# Nanobody design against UPF0102 protein UX98_C0014G0012

The target is UPF0102 protein UX98_C0014G0012 from the Parcubacteria group.

Target sequence: MWWGKDPILPDWNSRKAVGQWGEEVAALYLKNKGYIIVARHWTHRIGELDIVTRGKDGRIIFVEVKTRTSNRFGSPEDAIGPWKQERLRRTANVYMLKNRLQDVPYQIDSVAVIYDYALKQTTIRHLENVINADR

Starting nanobody, numbered sequentially: QVQLQESGGGLVQPGGSLRLSCAASGSILSNSLVGWYRQAPGKQREPVAISPSASNLKYAEPVKGRFTISRDNAQNKVYLQMNSLKPEDTAVYYCWLLNSVLATLSWGQGTQVTVSS

Backbone model:
Amino acid sequence: MWWGKDPILPDWNSRKAVGQWGEEVAALYLKNKGYIIVARHWTHRIGELDIVTRGKDGRIIFVEVKTRTSNRFGSPEDAIGPWKQERLRRTANVYMLKNRLQDVPYQIDSVAVIYDYALKQTTIRHLENVINADR
Amino acid sequence: QVQLQESGGGLVQPGGSLRLSCAASGSILSNSLVGWYRQAPGKQREPVAISPSASNLKYAEPVKGRFTISRDNAQNKVYLQMNSLKPEDTAVYYCWLLNSVLATLSWGQGTQVTVSS
């Protein structure tokens, strides 16, 4: 089914359900912004990619999805640590090679899907190009 | 801050029709992904229809050919036309809206549809 899970509220007691919810909301958000989703849950021995998209200019955009409740502290808790950054960069490079896209530019974005209990509203924070690919 | 209000539910006989309305606060529909979910008693919410754009409409298999989602940007409303209603369509129907500019997902309080002879 195109939308799969209920994008409004997950079962907060299930980490799997919360993760799936966040990714579904992120996918809806990216589609509504005009991104073309080319892969989800892409897995390789060295790592995983949450959402792979293609922008209007043909650039590949890898999107790391984070889910949380209430964003009282801003971006610092949403930062991707150096270890995760390197794993994402390596995994993205493998994806590009396996798909014969080595001449195509790419970037890595993050999308935080944040449920605010007080407002009973979901907020999406999209940060573009959060990991320098240098390729 | 987007507020949504559903209306148009009620009691209808099998084979009948209803048109649900969802009024959104502000003039936000042109930048929004909209849809409808429903929840029958004792069941999980399930998708009904989604309008990613005016030209790309999607429907859950049980309602295909019977339900039509549409928009009226001038009135800032979303509609669900429900034809050939069946008892299994009995549920609370919720509209929801994802706005790209505000980067928010909101939903309404729901409207009851009961299909019974």
């Amino acid at each position: 089914m195109w939308w799969g899970k209920d994008p409004i509220l997950p079962d907060w007691n299930s980490r799997k359900a919360v993760g799936q919810w966040g990714e579904e909301v992120a996918a809806l958000y990216l589609k509504n912004k005009g991104y073309i989703i080319v892969a989800r849950h892409w897995t390789h021995r060295i790592g995983e990619l949450d959402i792979v998209t293609r922008g209007k200019d043909g650039r590949i955009i890898f999107v790391e999805v984070k889910t949380r409740t209430s964003n009282r502290f801003g971006s610092p808790e949403d930062a991707i640590g150096p270890w995760k950054q390197e794993r994402l960069r390596r995994t993205a490079n493998v994806y590009m090679l396996k798909n014969r896209l080595q001449d195509v530019p790419y970037q890595i974005d993050s999308v935080a899907v944040i449920y605010d209990y007080a407002l009973k509203q979901t907020t999406i924070r999209h940060l573009e190009n959060v990991i320098n690919a240098d390729r | 801050q987007v507020q949504l209000q559903e209306s148009g539910g009620g009691l209808v006989q099998p084979g009948g029709s209803l048109r649900l309305s969802c009024a959104a606060s502000g003039s936000i529909l042109s930048n929004s992904l909209v849809g409808w979910y429903r929840q029958a008693p004792g069941k999980q919410r399930e998708p009904v229809a989604i309008s990613p754009s005016a030209s790309n409409l999607k429907y859950a298999e049980p309602v295909k050919g019977r339900f039509t989602i549409s928009r009226d940007n001038a009135q800032n409303k979303v509609y669900l036309q429900m034809n050939s209603l069946k008892p299994e369509d009995t549920a609370v129907y919720y509209c929801w809206l994802l706005n790209s500019v505000l980067a928010t997902l909101s939903w309404g309080q729901g409207t009851q549809v009961t299909v019974s002879s």

All structures and binding outcomes here are computational predictions, not measurements.

## 1. Asn31Asp, Leu33Ile, Ala103Gln and Leu105Gly

In CDR1, the Asn31 backbone hydrogen-bonds to target Asn32, and Leu33 rests on target Leu28 and Asn32. In CDR3, Ala103 and Leu105 pair backbone to backbone with target Ile124 and Thr122, respectively, and Leu105 also covers target Val25.

The modelled interface deteriorates sharply, leaving no reliable pose. Glycine may loosen the strand pairing, but no mutation can be singled out. The starting nanobody remains the current lead.

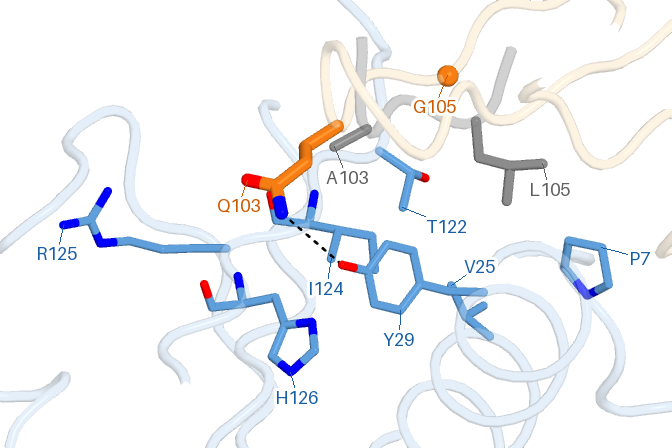
Ala103Gln and Leu105Gly near target Val25, Thr122 and Ile124, with old side chains gray, new ones orange and target residues blue. Only one of the repeated predictions is pictured each time, with dashes for its possible hydrogen bonds; the discussion ignores those that don't recur across predictions.

## 2. Leu33Ile

Binder Leu33 lies against Leu28 and Asn32 of a target helix.

Isoleucine is predicted to strengthen binding greatly and is carried forward. It keeps the same partners, while binder Ser100 gains packing and a backbone hydrogen bond with target Asn32, and framework Trp107 reaches target Gln121. The β-branched side chain may seat the neighbouring CDR3 more favorably.

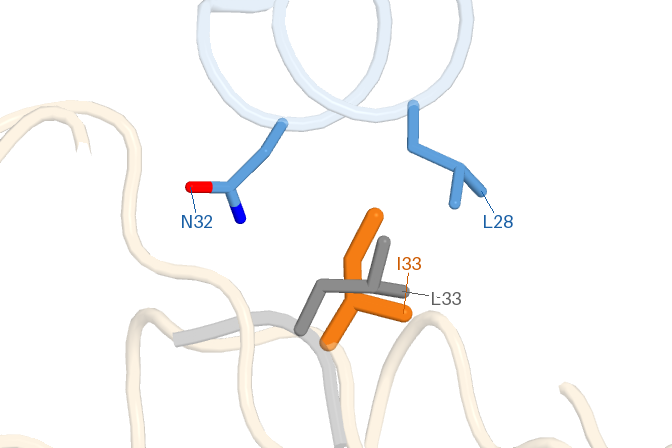
Leu33Ile beside target Leu28 and Asn32.

## 3. Leu98Gln

CDR3 Leu98 nestles among target Leu28, Tyr29 and Asn32.

The predicted effect is strongly negative, and the mutation is dropped. The nanobody no longer finds a dependable position, probably because a polar amide is poorly accommodated on this largely hydrophobic patch.

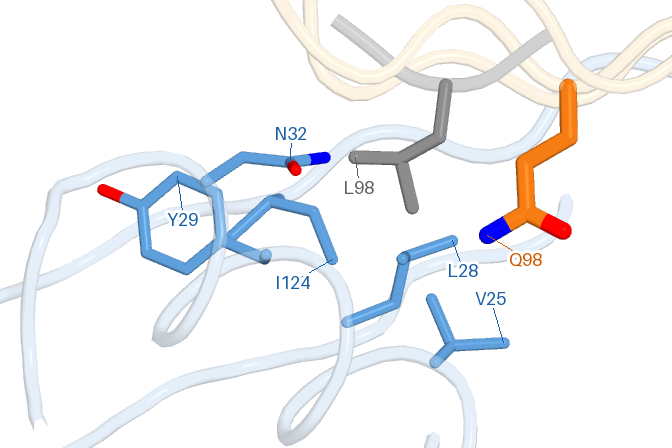
Leu98Gln among target Val25, Leu28, Tyr29, Asn32 and Ile124.

## 4. Asn31Ser and Pro52Phe

Binder Asn31 bonds to target Asn32 through its backbone, whereas CDR2 Pro52 has no lasting target contact.

The modelled interface improves, and this design becomes the current lead. Ser31 preserves the hydrogen bond, and Phe52 reaches target Lys31. An aromatic ring against the lysine's aliphatic stem plausibly extends the interface, although the mutations are not tested separately.

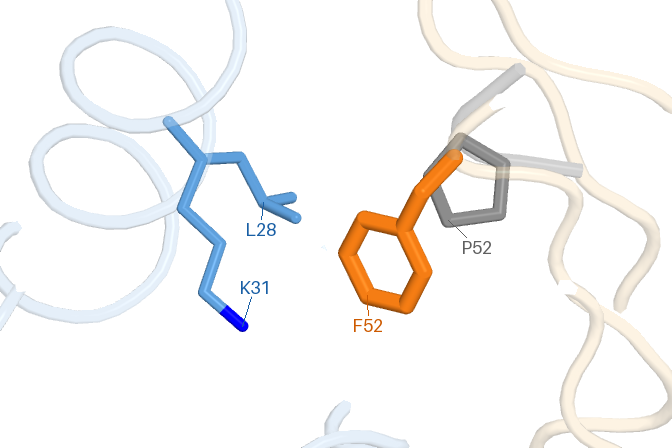
Pro52Phe near target Leu28 and Lys31.

## 5. Ala103Val

Binder Ala103 sits against target Ile124, joined to it by backbone hydrogen bonding.

The valine design is a much poorer predicted binder and is discarded. Its placement is uncertain, suggesting that the closely paired backbones leave little room for a branched side chain.

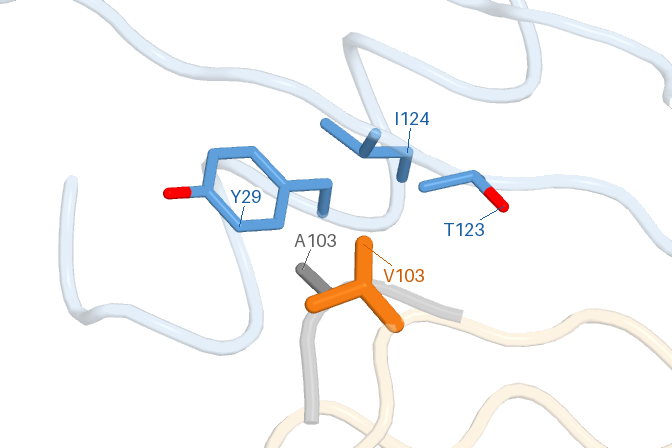
Ala103Val near target Tyr29, Thr123 and Ile124.

## 6. Leu98Ile and Leu105Thr

Binder Leu98 contacts target Leu28, Tyr29 and Asn32. Binder Leu105 touches target Pro7, Val25 and Thr122, and pairs with the Thr122 backbone.

The modelled interaction gets much weaker, so both leucines stay. Ile98 trades target Asn32 for Ile124, while Thr105 retains only packing against Thr122. Binder Ile33 also loses target Leu28, and the salt bridge from framework Arg45 to target Asp6 breaks. Either mutation could be unsettling the hydrophobic centre of the interface.

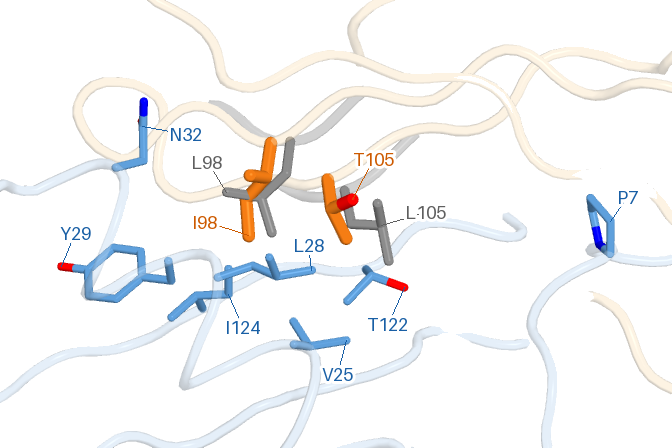
Leu98Ile and Leu105Thr near target Val25, Leu28, Tyr29, Thr122 and Ile124.

## 7. Ser32Leu, Lys58Pro, Thr104Leu and Leu105Asn

Binder Ser32 grazes target Asn32, and CDR2 Lys58 leans on target Trp3. Binder Thr104 skims the target strand from Gln121 to Ile124, beside Leu105 and its contact with target Val25.

Together these mutations are predicted to weaken binding severely, and none is kept. No credible complex emerges. Polar Asn105 may suit its hydrophobic site badly, and Pro58 may distort the backbone.

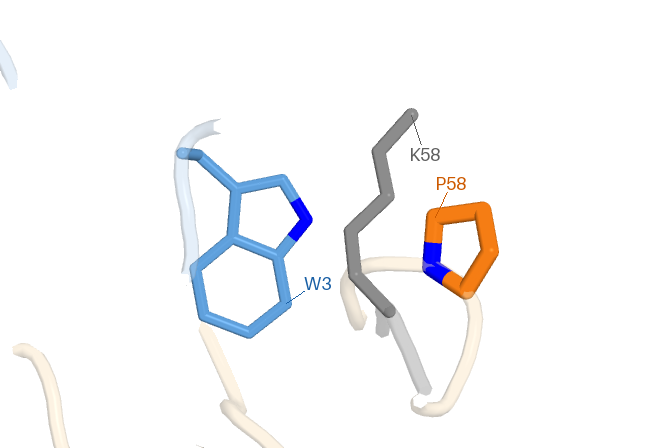
Lys58Pro beside target Trp3, with the two designs superimposed.

## 8. Ile50Pro and Ser106Arg

CDR2 Ile50 rests against target Trp3, and CDR3 Ser106 brushes target Gln121.

The modelled interface deteriorates greatly, and the current lead stands. The nanobody shifts, with neither new residue holding a target contact. The Arg45 salt bridge to target Asp6 disappears, as does a hydrogen bond from binder Gln1 to target Gln121. Proline may disrupt the strand facing the target's N-terminal loop, though arginine could also contribute.

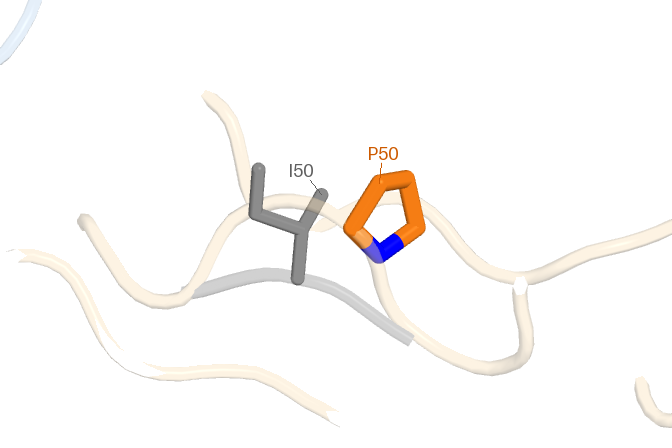
Ile50Pro in the superimposed designs, with no target residue near enough to draw.

## 9. Lys58Gln, Leu98Tyr, Ala103Tyr and Ser106Tyr

Binder Lys58 meets target Trp3, and Leu98 lies on the target helix. Along the target strand, binder Ala103 pairs with Ile124 and binder Ser106 lightly touches Gln121.

This combination is a far poorer predicted binder and is set aside. Its pose is unresolved. Bulky rings at 98 and 103 may overfill snug sites, but individual effects are unknown.

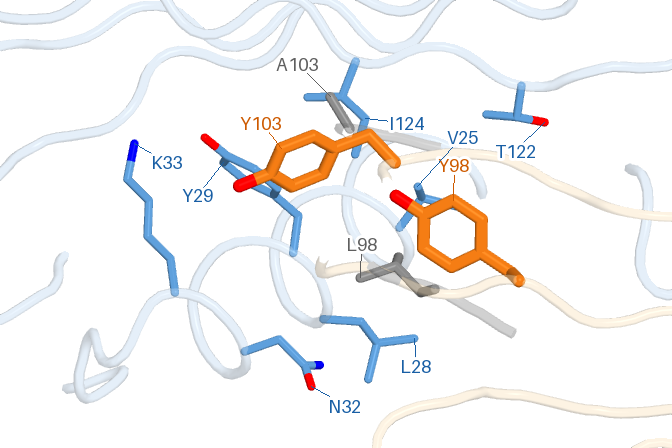
Leu98Tyr and Ala103Tyr near target Leu28, Tyr29, Asn32 and Ile124.

## 10. Ser32Gly and Ser100Gly

Binder Ser32 makes only glancing contact with target Asn32. CDR3 Ser100 fits against target Tyr29, Asn32 and Lys33, hydrogen-bonding to Asn32 through both backbone and side chain.

The predicted effect is large and negative, so the serines are retained. Gly32 still grazes target Asn32, but Gly100 loses the hydrogen bonds and only brushes Asn32 and Lys33. Binder Gln1, Ala103 and Trp107 also lose contacts along the target strand. The missing Ser100 hydroxyl is a likely cause, perhaps compounded by glycine's flexibility.

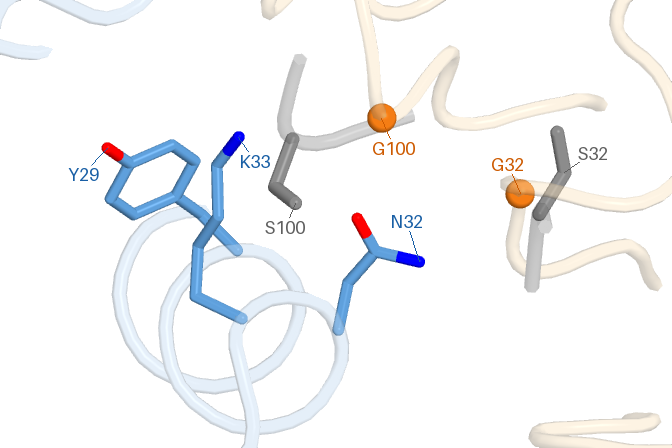
Ser100Gly and Ser32Gly near target Tyr29, Asn32 and Lys33.

## 11. Ile33Leu

This mutation restores the original residue where binder Ile33 meets target Leu28 and Asn32.

The modelled interaction becomes far weaker, and isoleucine stays. No trustworthy pose remains. As in design 2, side-chain shape appears to matter, since the two residues are similarly hydrophobic.

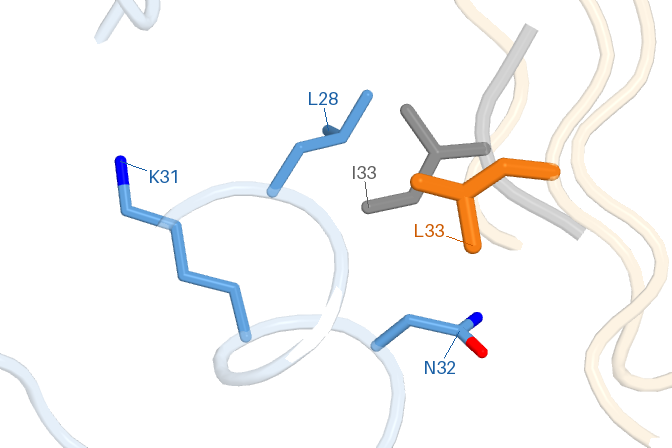
Ile33Leu near target Leu28, Lys31 and Asn32.

## 12. Ser31Tyr

Binder Ser31 engages target Asn32 through a backbone hydrogen bond.

Tyrosine is predicted to weaken binding and is not adopted. The hydrogen bond survives and the ring adds no contact, while binder Trp96 loses target Pro7. The local contacts do not explain the decline.

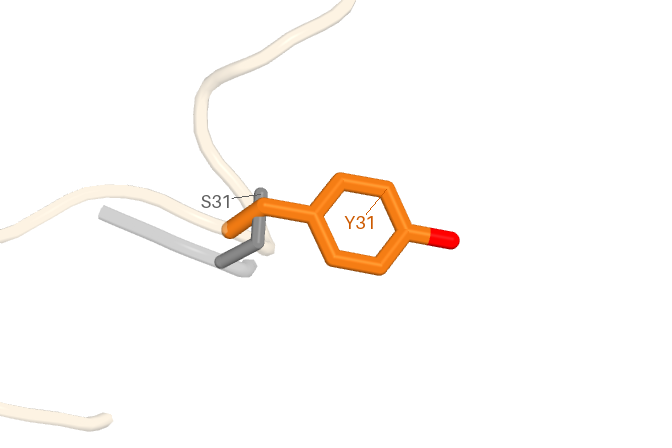
Ser31Tyr, with no target residue within drawing range.

## 13. Ile50Phe, Tyr59Arg, Leu105Tyr and Ser106Asp

Binder Ile50 lies on target Trp3, which CDR2 Tyr59 just reaches. Binder Leu105 spans target Pro7, Val25 and Thr122, and binder Ser106 skims target Gln121.

The predicted effect is again strongly negative, leaving the current lead unchanged. The complex cannot be placed with confidence. Crowding at 50 or 105 is possible, as is a penalty from the new charges.

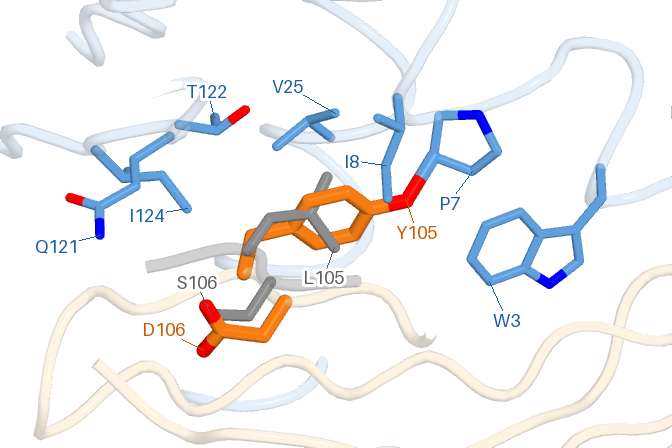
Leu105Tyr and Ser106Asp near target Pro7, Val25, Gln121 and Thr122.

## 14. Ile50Thr and Ser100Thr

Binder Ile50 contacts target Trp3, while binder Ser100 hydrogen-bonds to target Asn32 alongside Tyr29 and Lys33.

The modelled interface deteriorates markedly, and both mutations are rejected. No convincing pose is found. Threonine keeps a hydroxyl at 100, but its methyl may crowd the helix; alternatively, Thr50 may be too polar for the tryptophan.

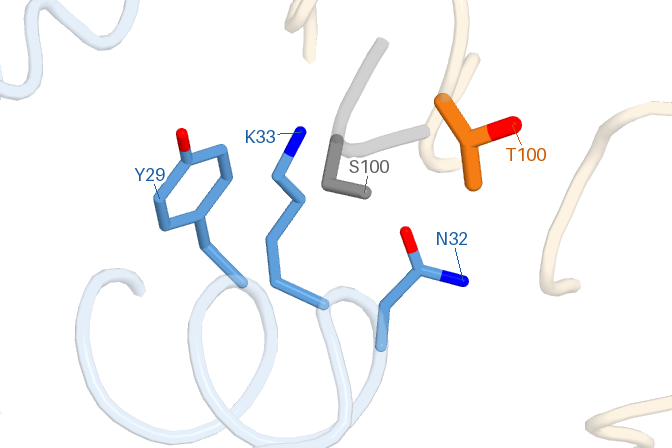
Ser100Thr beside target Tyr29, Asn32 and Lys33.

## 15. Ile28Val, Leu29Val, Ser53Thr and Thr104Leu

CDR1 Ile28 and Leu29 and CDR2 Ser53 have no persistent target contacts. Binder Thr104 runs lightly along target Gln121 to Ile124.

This design is a better predicted binder, and all four mutations are kept. Val28, Val29 and Thr53 remain off the interface, Leu104 touches the strand just as lightly, and binder Gln1 loses its hydrogen bond to target Gln121. The contacts do not account for the gain, which may reflect loop conformation.

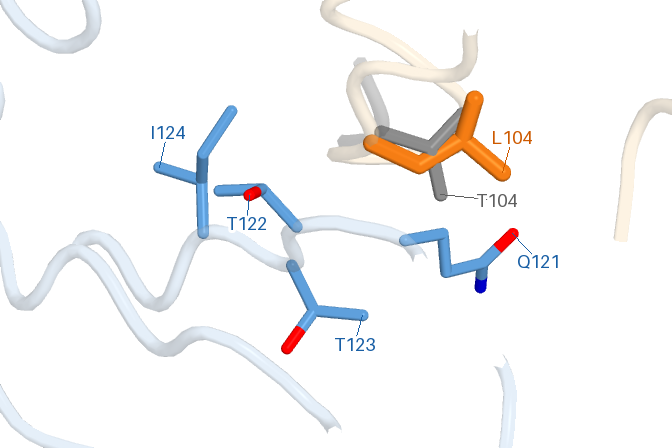
Thr104Leu along target Gln121, Thr122, Thr123 and Ile124.

## What the predictions favor

Design 15 is the best overall, a far better predicted binder than the start, with a confidently modelled interface. It carries Ile28Val, Leu29Val, Asn31Ser, Leu33Ile, Pro52Phe, Ser53Thr and Thr104Leu.

Final nanobody: QVQLQESGGGLVQPGGSLRLSCAASGSVVSSSIVGWYRQAPGKQREPVAISFTASNLKYAEPVKGRFTISRDNAQNKVYLQMNSLKPEDTAVYYCWLLNSVLALLSWGQGTQVTVSS

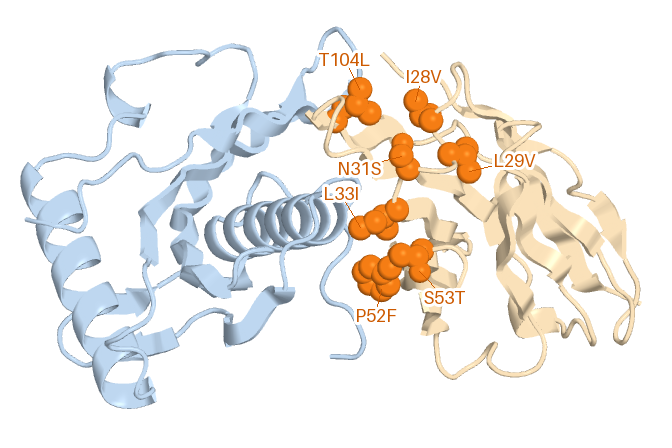
The final complex, with the target pale blue, the binder pale orange and mutated side chains as orange spheres.

On the target helix, the predictions favor aliphatic side chains, binder Ile33 and Leu98, over Leu28, and small, polar Ser100 bonded to Asn32. The binder's Ser31 backbone also holds Asn32, and its Phe52 ring adds contact with target Lys31.

Along the target strand, they favor backbone pairing by a compact Ala103 and a hydrophobic Leu105, which also covers target Pro7 and Val25. The target's N-terminal loop is held largely by binder residues never varied here: Tyr37, Pro47, Trp96 and Trp107 supply packing, and Arg45 supplies a positive charge opposite target Asp6.

Single mutations argue against leucine at binder position 33, glutamine at 98, valine at 103 and, less strongly, tyrosine at 31. Replacing Ile50, Ser100 or Leu105 also looks best avoided, although that evidence comes only from combined mutations.